A nanobody against a BadF/BadG/BcrA/BcrD ATPase family protein from Nonomuraea

The starting design is a 116-residue nanobody that lies against a largely helical face of this target, using its framework as well as its three CDR loops. All structures and binding outcomes here come from computer prediction, and none has been measured.

Target sequence: MRLVLGVDAGGTSSRAALFTVEGSLVRRGHAGGANPGALGLEAAAANLTTAVLEALDGISLSQVSGVVAGLAGNPALCAALTDRVFRDILPVRRERGRDVLPGISVST

Starting design: QVQLQESGGGLVQPGGSLRLSCAASGDVSSINVMGWYRQSPGKQRELVATITSGGGAGHVYSVKGRFTISRENAKNAWYLQMNSLKPEDTGVYYCHALLRSGDNSWGQGTQVTVSS

Predicted starting complex, target first:
């Protein structure tokens, strides 16, 4: 089964949703705000990670074919936030020197 | 190749507190994210809180202000302080590690019962 993860992160809350590629909702996640300009990178990353992991509970990361993120704040800080969050939860494999990672698309 | 063991569950009255502990052994340096999950009767297991290797802690909204995840690096131990407990917090609580490899490790679970 192929899945897409959507995240919506603002100043007061962060939300994640996991969908099938056909558009059916599988699970949601909800945590505190994740604007890195307002909260600092560490606090924002912790909250967004929590929302994402709540949405992914029990789902293999190999099933996630893409991530679409709507992030509040400065674009450079949002890129740092995205890298920090997904680096912690994406598997690193050294199969023939290649990582298998879902694509990530960010819009502000 | 990480083993997790929970402790600290029990029976408590509404409004009470419990502190859950999770001890990790094995390749603990491979842990990227530690988490606490719970499974209430008749419901799917749900995330409660996470803490990253950098020490950033996050909590789901339903426990915000009542639960606090923390860690003690010297002991390879993680904790969930649960205050202002409600009957809806009843369930089996699991410690979870997301490893750098992408593998998951789970503890056996500890029962928390909030009942008058």
């Amino acid at each position: 089964m192929r899945l897409v993860l959507g995240v919506d992160a603002g100043g007061t809350s962060s939300r994640a949703a996991l969908f099938t590629v056909e558009g059916s909702l599988v699970r949601r996640g909800h945590a505190g705000g994740a604007n890195p300009g307002a909260l600092g990178l560490e606090a924002a990353a912790a909250n967004l990670t929590t929302a994402v992991l709540e949405a992914l509970d029990g789902i293999s990361l190999s099933q996630v074919s893409g991530v679409v993120a709507g992030l509040a704040g400065n674009p450079a800080l949002c890129a740092a936030l995205t890298d920090r969050v997904f680096r912690d939860i994406l598997p690193v494999r050294r199969e023939r020197g290649r990582d298998v990672l879902p694509g990530i698309s960010v819009s502000t | 190749q990480v083993q997790l063991q929970e402790s600290g569950g029990g029976l408590v009255q509404p409004g009470g507190s419990l502190r859950l502990s999770c001890a990790a052994s094995g390749d603990v340096s491979s842990i990227n994210v530690m988490g606490w999950y719970r499974q209430s009767p008749g419901k799917q297991r749900e995330l409660v809180a996470t803490i990253t290797s950098g020490g950033g802690a996050g909590h789901v909204y339903s426990v915000k202000g009542r639960f606090t995840i923390s860690r003690e690096n010297a002991k390879n131990a993680w904790y969930l302080q649960m205050n202002s407990l409600k009957p809806e917090d009843t369930g089996v609580y699991y410690c979870h590690a997301l490893l750098r490899s992408g593998d998951n490790s789970w503890g056996q679970g500890t029962q928390v019962t909030v009942s008058s």

Residues are numbered sequentially along each chain, without an antibody numbering scheme. In CDR1, Asn32 hydrogen bonds to the backbone of target Asp88, and Val33 rests against target Leu53 and Asp88. In CDR2, the binder's Thr50 hydrogen bonds to the target's own Thr50 and also touches target Leu53. CDR3 sets Leu98 against target Ile89. From the framework, Leu47 covers target Thr50, Leu53 and Glu54, Tyr37 meets target Asp57, Arg45 forms a salt bridge with that aspartate, and Tyr61 makes a backbone-to-backbone hydrogen bond with target His30.

Each candidate carries one swap in the binder and is compared with the parent sequence, meaning the best design up to that point.

The first candidate is G102L, in CDR3, and its predicted binding is weaker than that of the start. Gly102 only grazes target Pro91, and with leucine there the model cannot place the binder reliably. The nearby target surface is hydrophobic, which would ordinarily suit leucine, so the contacts do not explain the loss. The swap is dropped.

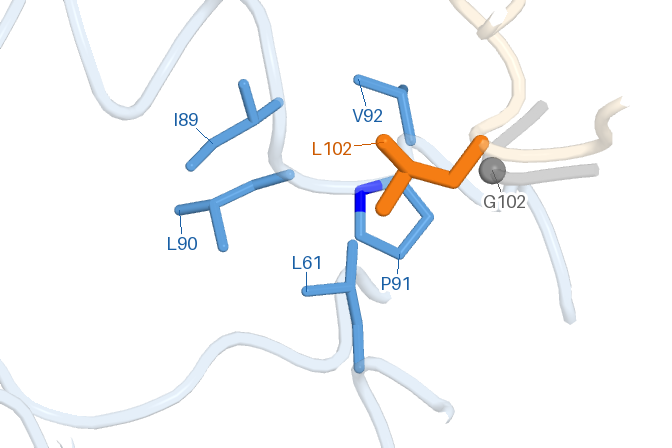
G102L overlaid on the parent's pose near target Leu61, Ile89, Leu90 and Pro91, with the old side chain gray, the new one orange and target residues blue. The close-ups each come from a single predicted structure, whose polar contacts are dashed; the text goes by what most predictions agree on, which may be fewer bonds.

With N104R, also in CDR3, predicted affinity is higher. Asn104 has no lasting contact with the target, whereas the longer arginine donates a hydrogen bond to the backbone of target Leu56. Elsewhere, binder Thr52 settles against target Thr49 and binder Leu98 gains target Leu61, while the salt bridge from binder Arg45 to target Asp57 disappears. The gain may come from this small reseating as much as from the new bond. This candidate becomes the parent sequence.

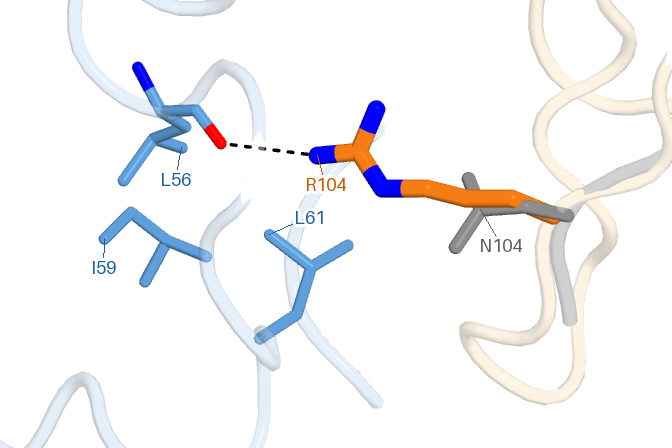
N104R with target Leu56, Ile59 and Leu61.

The CDR2 swap G56S leaves predicted binding about the same. Gly56 hydrogen bonds to target Glu42 through its backbone. Serine also bonds to Glu42 and lies against both it and target Ala46, and binder Tyr61 picks up target Ala31. A small polar side chain seems to fit here, but the added contact brings no clear benefit, and the parent keeps its glycine.

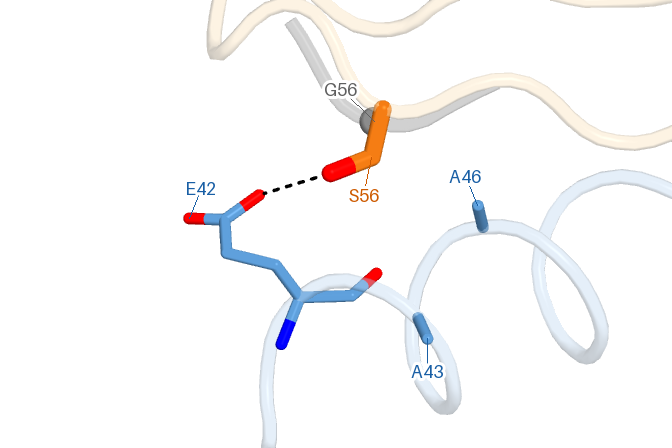
G56S with target Glu42, Ala43 and Ala46.

S53R, in the same loop, makes no real difference to predicted affinity. Ser53 is only marginally in touch with target Asp88, and so is the arginine. Opposite charges could pair here, but no salt bridge forms in the model. Serine stays.

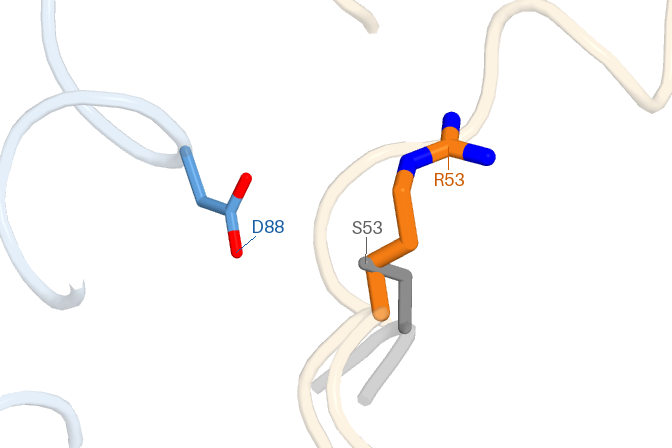
S53R beside target Asp88.

The L98N candidate is far less likely to bind, by the model. Leu98 in CDR3 sits against target Leu61 and Ile89, and with asparagine no dependable binding position is found. A shorter, polar amide is probably a poor partner for these two hydrocarbon side chains.

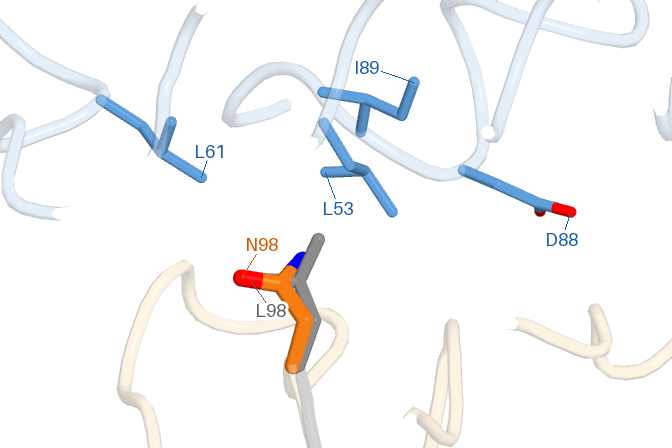
L98N overlaid on the parent's pose, with target Leu53, Leu61, Asp88 and Ile89.

L98Y comes out roughly level with the parent by the score. Tyrosine keeps the contact with target Leu61 and exchanges target Ile89 for Leu53. Binder Thr50 also gains contact with target Leu53, while binder Gly56 loses its bond to target Glu42. The patch appears to accept a large ring in place of leucine, though with no net advantage, so Leu98 is retained.

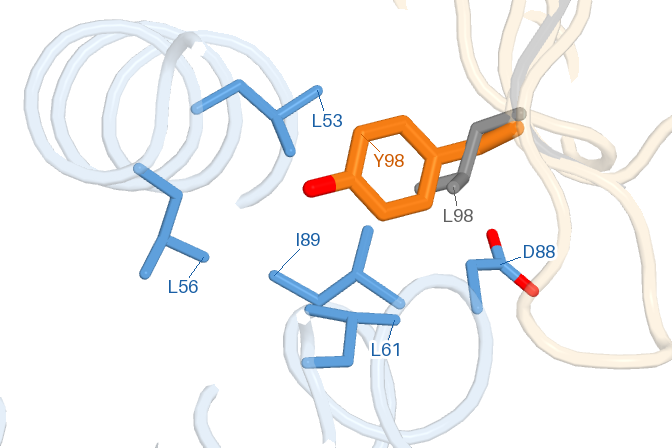
L98Y among target Leu53, Leu56, Leu61, Asp88 and Ile89.

For G58P, in CDR2, predicted binding is much weaker. Gly58 skims target Ala46, Asn47 and Thr50 along a helix, and the proline variant has no well-defined placement. Proline adds bulk and restricts the backbone, and either could disturb so close an approach.

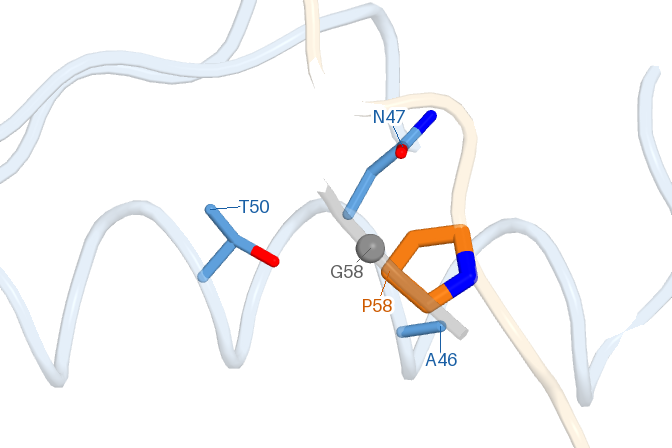
G58P with target Ala46, Asn47 and Thr50.

G58T is far inferior to the parent by the score. The model again fails to settle on a complex once the glycine's light contact with the helix is altered. Threonine is polar and lacks proline's ring, which suggests that the difficulty extends to ordinary side chains.

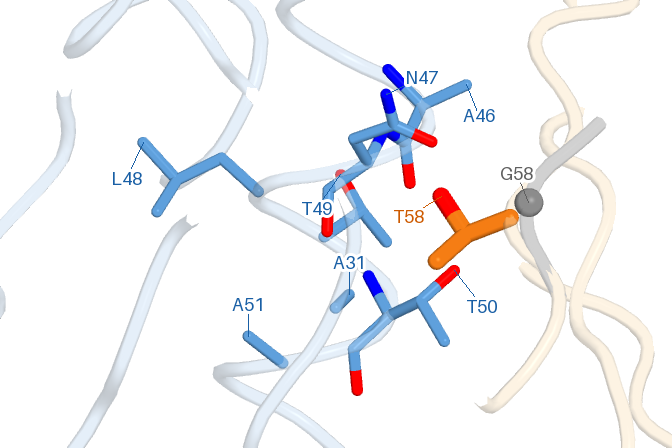
G58T overlaid on the parent's pose, with target Ala31 and the stretch from Ala46 to Ala51.

Predicted affinity is lower with G58Y. The drop is smaller than with proline or threonine, but the binder's position is still uncertain. Since the largest of the three does the least harm, size alone cannot account for their order, and no reliable contacts are available to explain it. Gly58 remains.

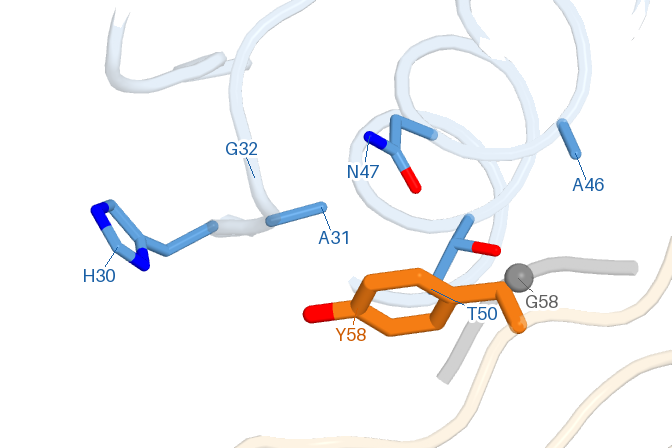
G58Y with target His30, Ala31, Gly32, Ala46, Asn47 and Thr50.

L98E makes predicted binding much weaker. The leucine's contacts with target Leu61 and Ile89 give way to a complex the model cannot resolve with confidence. Burying a charge against these residues would be costly, and target Asp88 nearby may add repulsion. As with asparagine, the likely fault is the loss of a broad nonpolar surface.

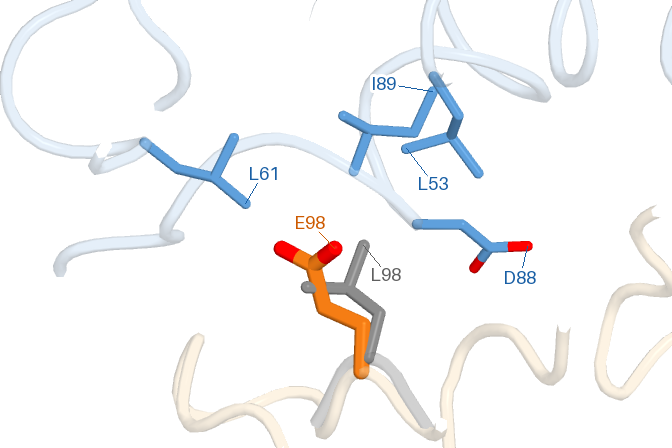
L98E overlaid on the parent's pose, with target Leu53, Leu61, Asp88 and Ile89.

The model rates G58E as much less likely to bind. No trustworthy arrangement replaces the glycine's close pass by target Ala46, Asn47 and Thr50. Uncharged replacements also do badly here, so the negative charge need not be the cause.

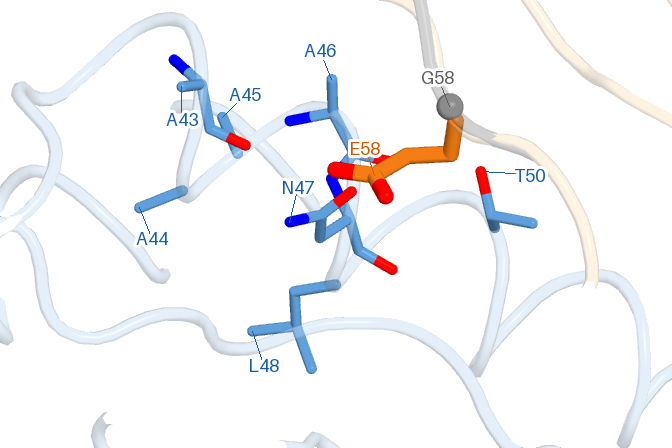
G58E overlaid on the parent's pose, with target Ala43 through Leu48 and Thr50.

T50I, in the binder's CDR2, is inferior by the score. The original threonine hydrogen bonds to target Thr50, and the isoleucine variant does not dock convincingly. Isoleucine keeps the branched shape but loses the hydroxyl and adds bulk, so the missing bond, crowding or both may be responsible. The threonine is kept.

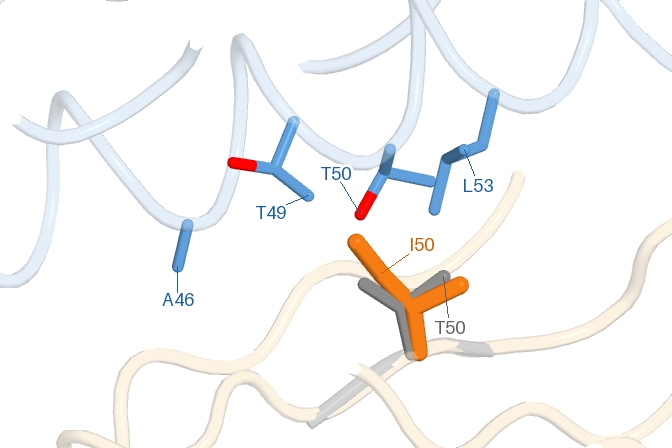
Binder T50I overlaid on the parent's pose, with target Ala46, Thr49, Thr50 and Leu53.

With G55P, predicted affinity is far lower. Gly55 in CDR2 only brushes target Glu42, yet proline leaves the whole placement in doubt. There is little direct contact to lose, so the likelier explanation is that proline distorts this glycine-rich loop.

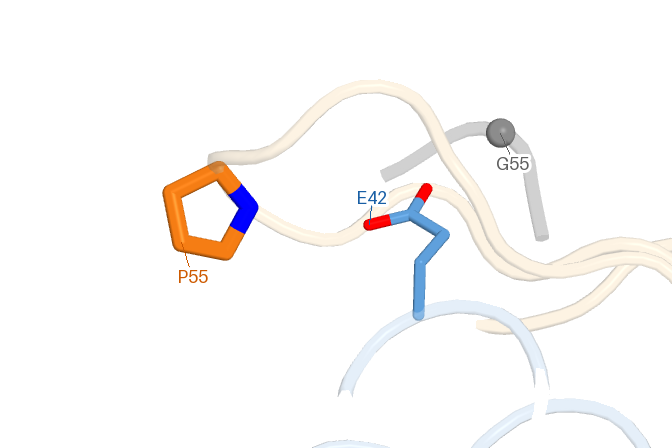
G55P overlaid on the parent's pose, beside target Glu42.

G102L, now made on the parent carrying Arg104, gives much stronger predicted binding. In this parent Gly102 just reaches target Leu61, while leucine nestles against target Leu61, Ile89, Leu90 and Pro91, plausibly extending the hydrophobic contact made by binder Leu98. The backbone of binder Leu47 gains a hydrogen bond to target Asp57, and binder Thr52 meets target Ala46. Two hydrogen bonds are lost, from binder Gly56 to target Glu42 and from binder Arg104 to target Leu56.

The same swap weakened predicted binding in the starting design, and the two backgrounds differ only at position 104. Arginine may favor a seating in which the leucine can reach the patch, although the loss of its own bond leaves the mechanism unclear. The design with both swaps becomes the parent sequence.

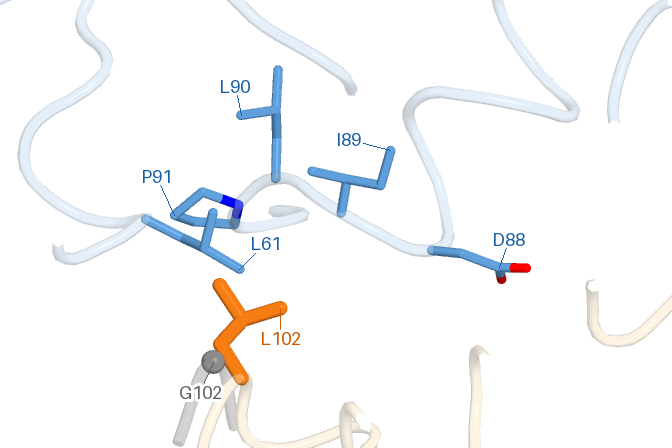
G102L with target Leu61, Asp88, Ile89, Leu90 and Pro91.

Against this parent, G58S is far inferior by the score. Gly58 still lies lightly along target Ala46, Asn47 and Thr50, and even a small serine leaves the model without a clear complex. The loop may need the absence of a side chain here, or a backbone shape that only glycine adopts easily.

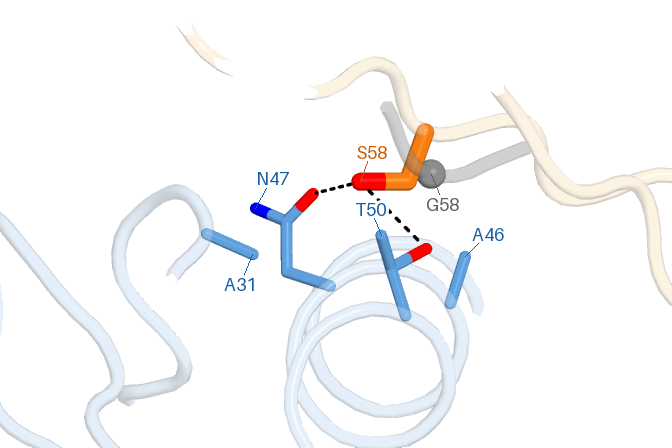
G58S with target Ala31, Ala46, Asn47 and Thr50.

Predicted binding is much weaker for L98V. Leucine spans target Leu61 and Ile89, whereas the valine variant finds no secure position. Valine is hydrophobic too, but it is shorter and branches next to the backbone. Given that tyrosine was tolerated in the earlier parent, the site seems to require reach as well as nonpolar character.

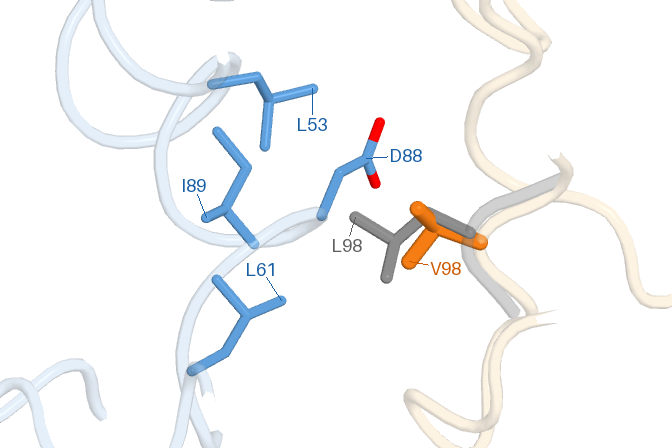
L98V overlaid on the parent's pose, with target Leu53, Leu61, Asp88 and Ile89.

The S53G candidate has far lower predicted affinity. In the current parent, Ser53 hydrogen bonds to target Arg84 and Asp88, and glycine holds no consistent contact. Other links go too: binder Val33 with target Thr49, binder Thr52 with target Ala46, and the backbone bond from binder Leu47 to target Asp57. The serine probably helps to anchor CDR2. The neutral result for arginine came in a parent where these serine bonds had not formed.

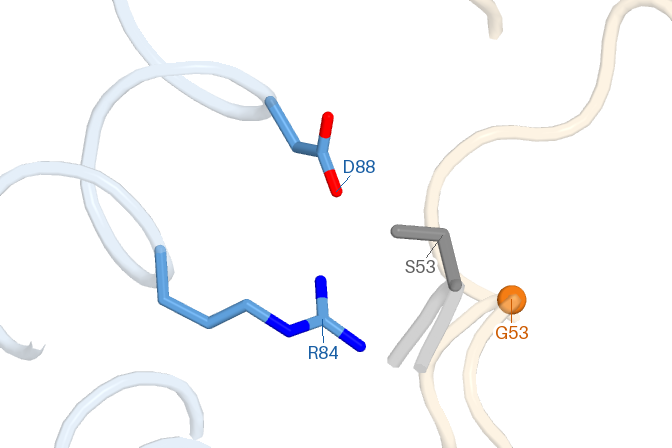
S53G with target Arg84 and Asp88.

G56D is much less likely to bind, according to the model. Gly56 now sits at the fringe of target Glu42 and Ala46, and with aspartate the binder's placement becomes unreliable. Repulsion from Glu42 is a reasonable guess, since uncharged serine was tolerated here, though in a different parent.

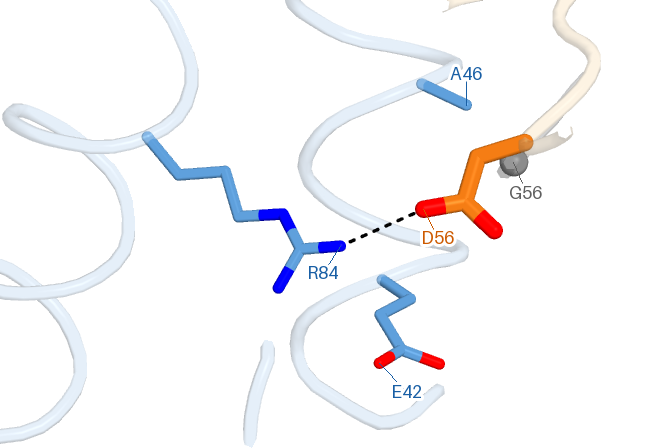
G56D with target Glu42, Ala46 and Arg84.

Repeating G58E on the current parent again gives far weaker predicted binding. The glycine's slight contacts with the target helix are replaced by no credible complex. Leu102 evidently does not make up for a side chain at this position, and the parent is unchanged.

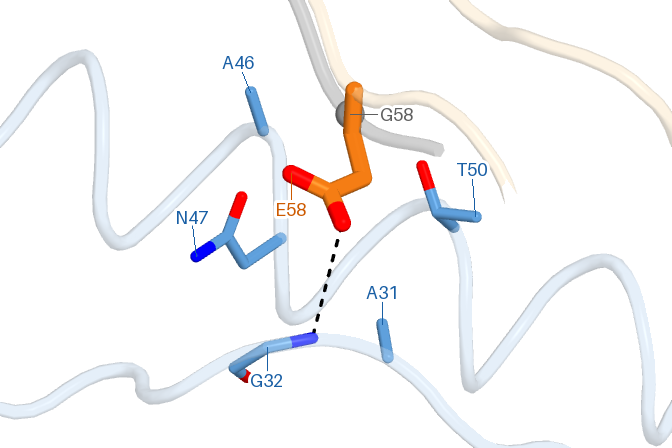
G58E with target Ala31, Gly32, Ala46, Asn47 and Thr50.

The best design overall carries N104R and G102L. Its predicted binding is much stronger than that of the start, although the modelled interface is only moderately confident.

Final design: QVQLQESGGGLVQPGGSLRLSCAASGDVSSINVMGWYRQSPGKQRELVATITSGGGAGHVYSVKGRFTISRENAKNAWYLQMNSLKPEDTGVYYCHALLRSLDRSWGQGTQVTVSS

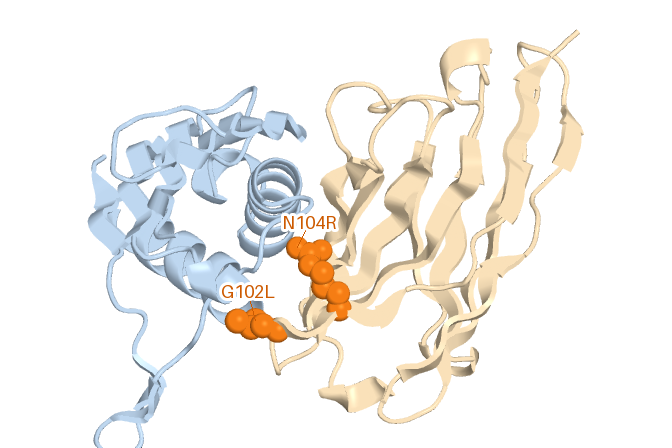
The whole final complex, with the target pale blue, the binder pale orange and the side chains that differ from the start as orange spheres.

The predictions favor a binder that covers the target's hydrophobic patch of Leu61, Ile89, Leu90 and Pro91 from CDR3. Binder position 98 needs a nonpolar side chain with enough reach, such as leucine or, in the one background tried, tyrosine. Leucine at 102 extends the coverage, but helps only in the design with arginine at 104.

In CDR2, the predictions favor small hydroxyl side chains, with binder Thr50 bonding to target Thr50 and binder Ser53 to target Arg84 and Asp88. Glycine is preferred at 58, where all five replacements do worse, and is the safe choice at 55 and 56. Binder Asn32, Val33, Leu47, Thr52 and Tyr61 also carry the final interface, with Gln44 bonding to target Arg27 and Val60 touching target Glu54, but none of these is tested by a swap. The changes to avoid, by the model, are a short or strongly polar residue at 98, isoleucine at 50, glycine at 53, proline at 55, aspartate at 56 and a side chain at 58.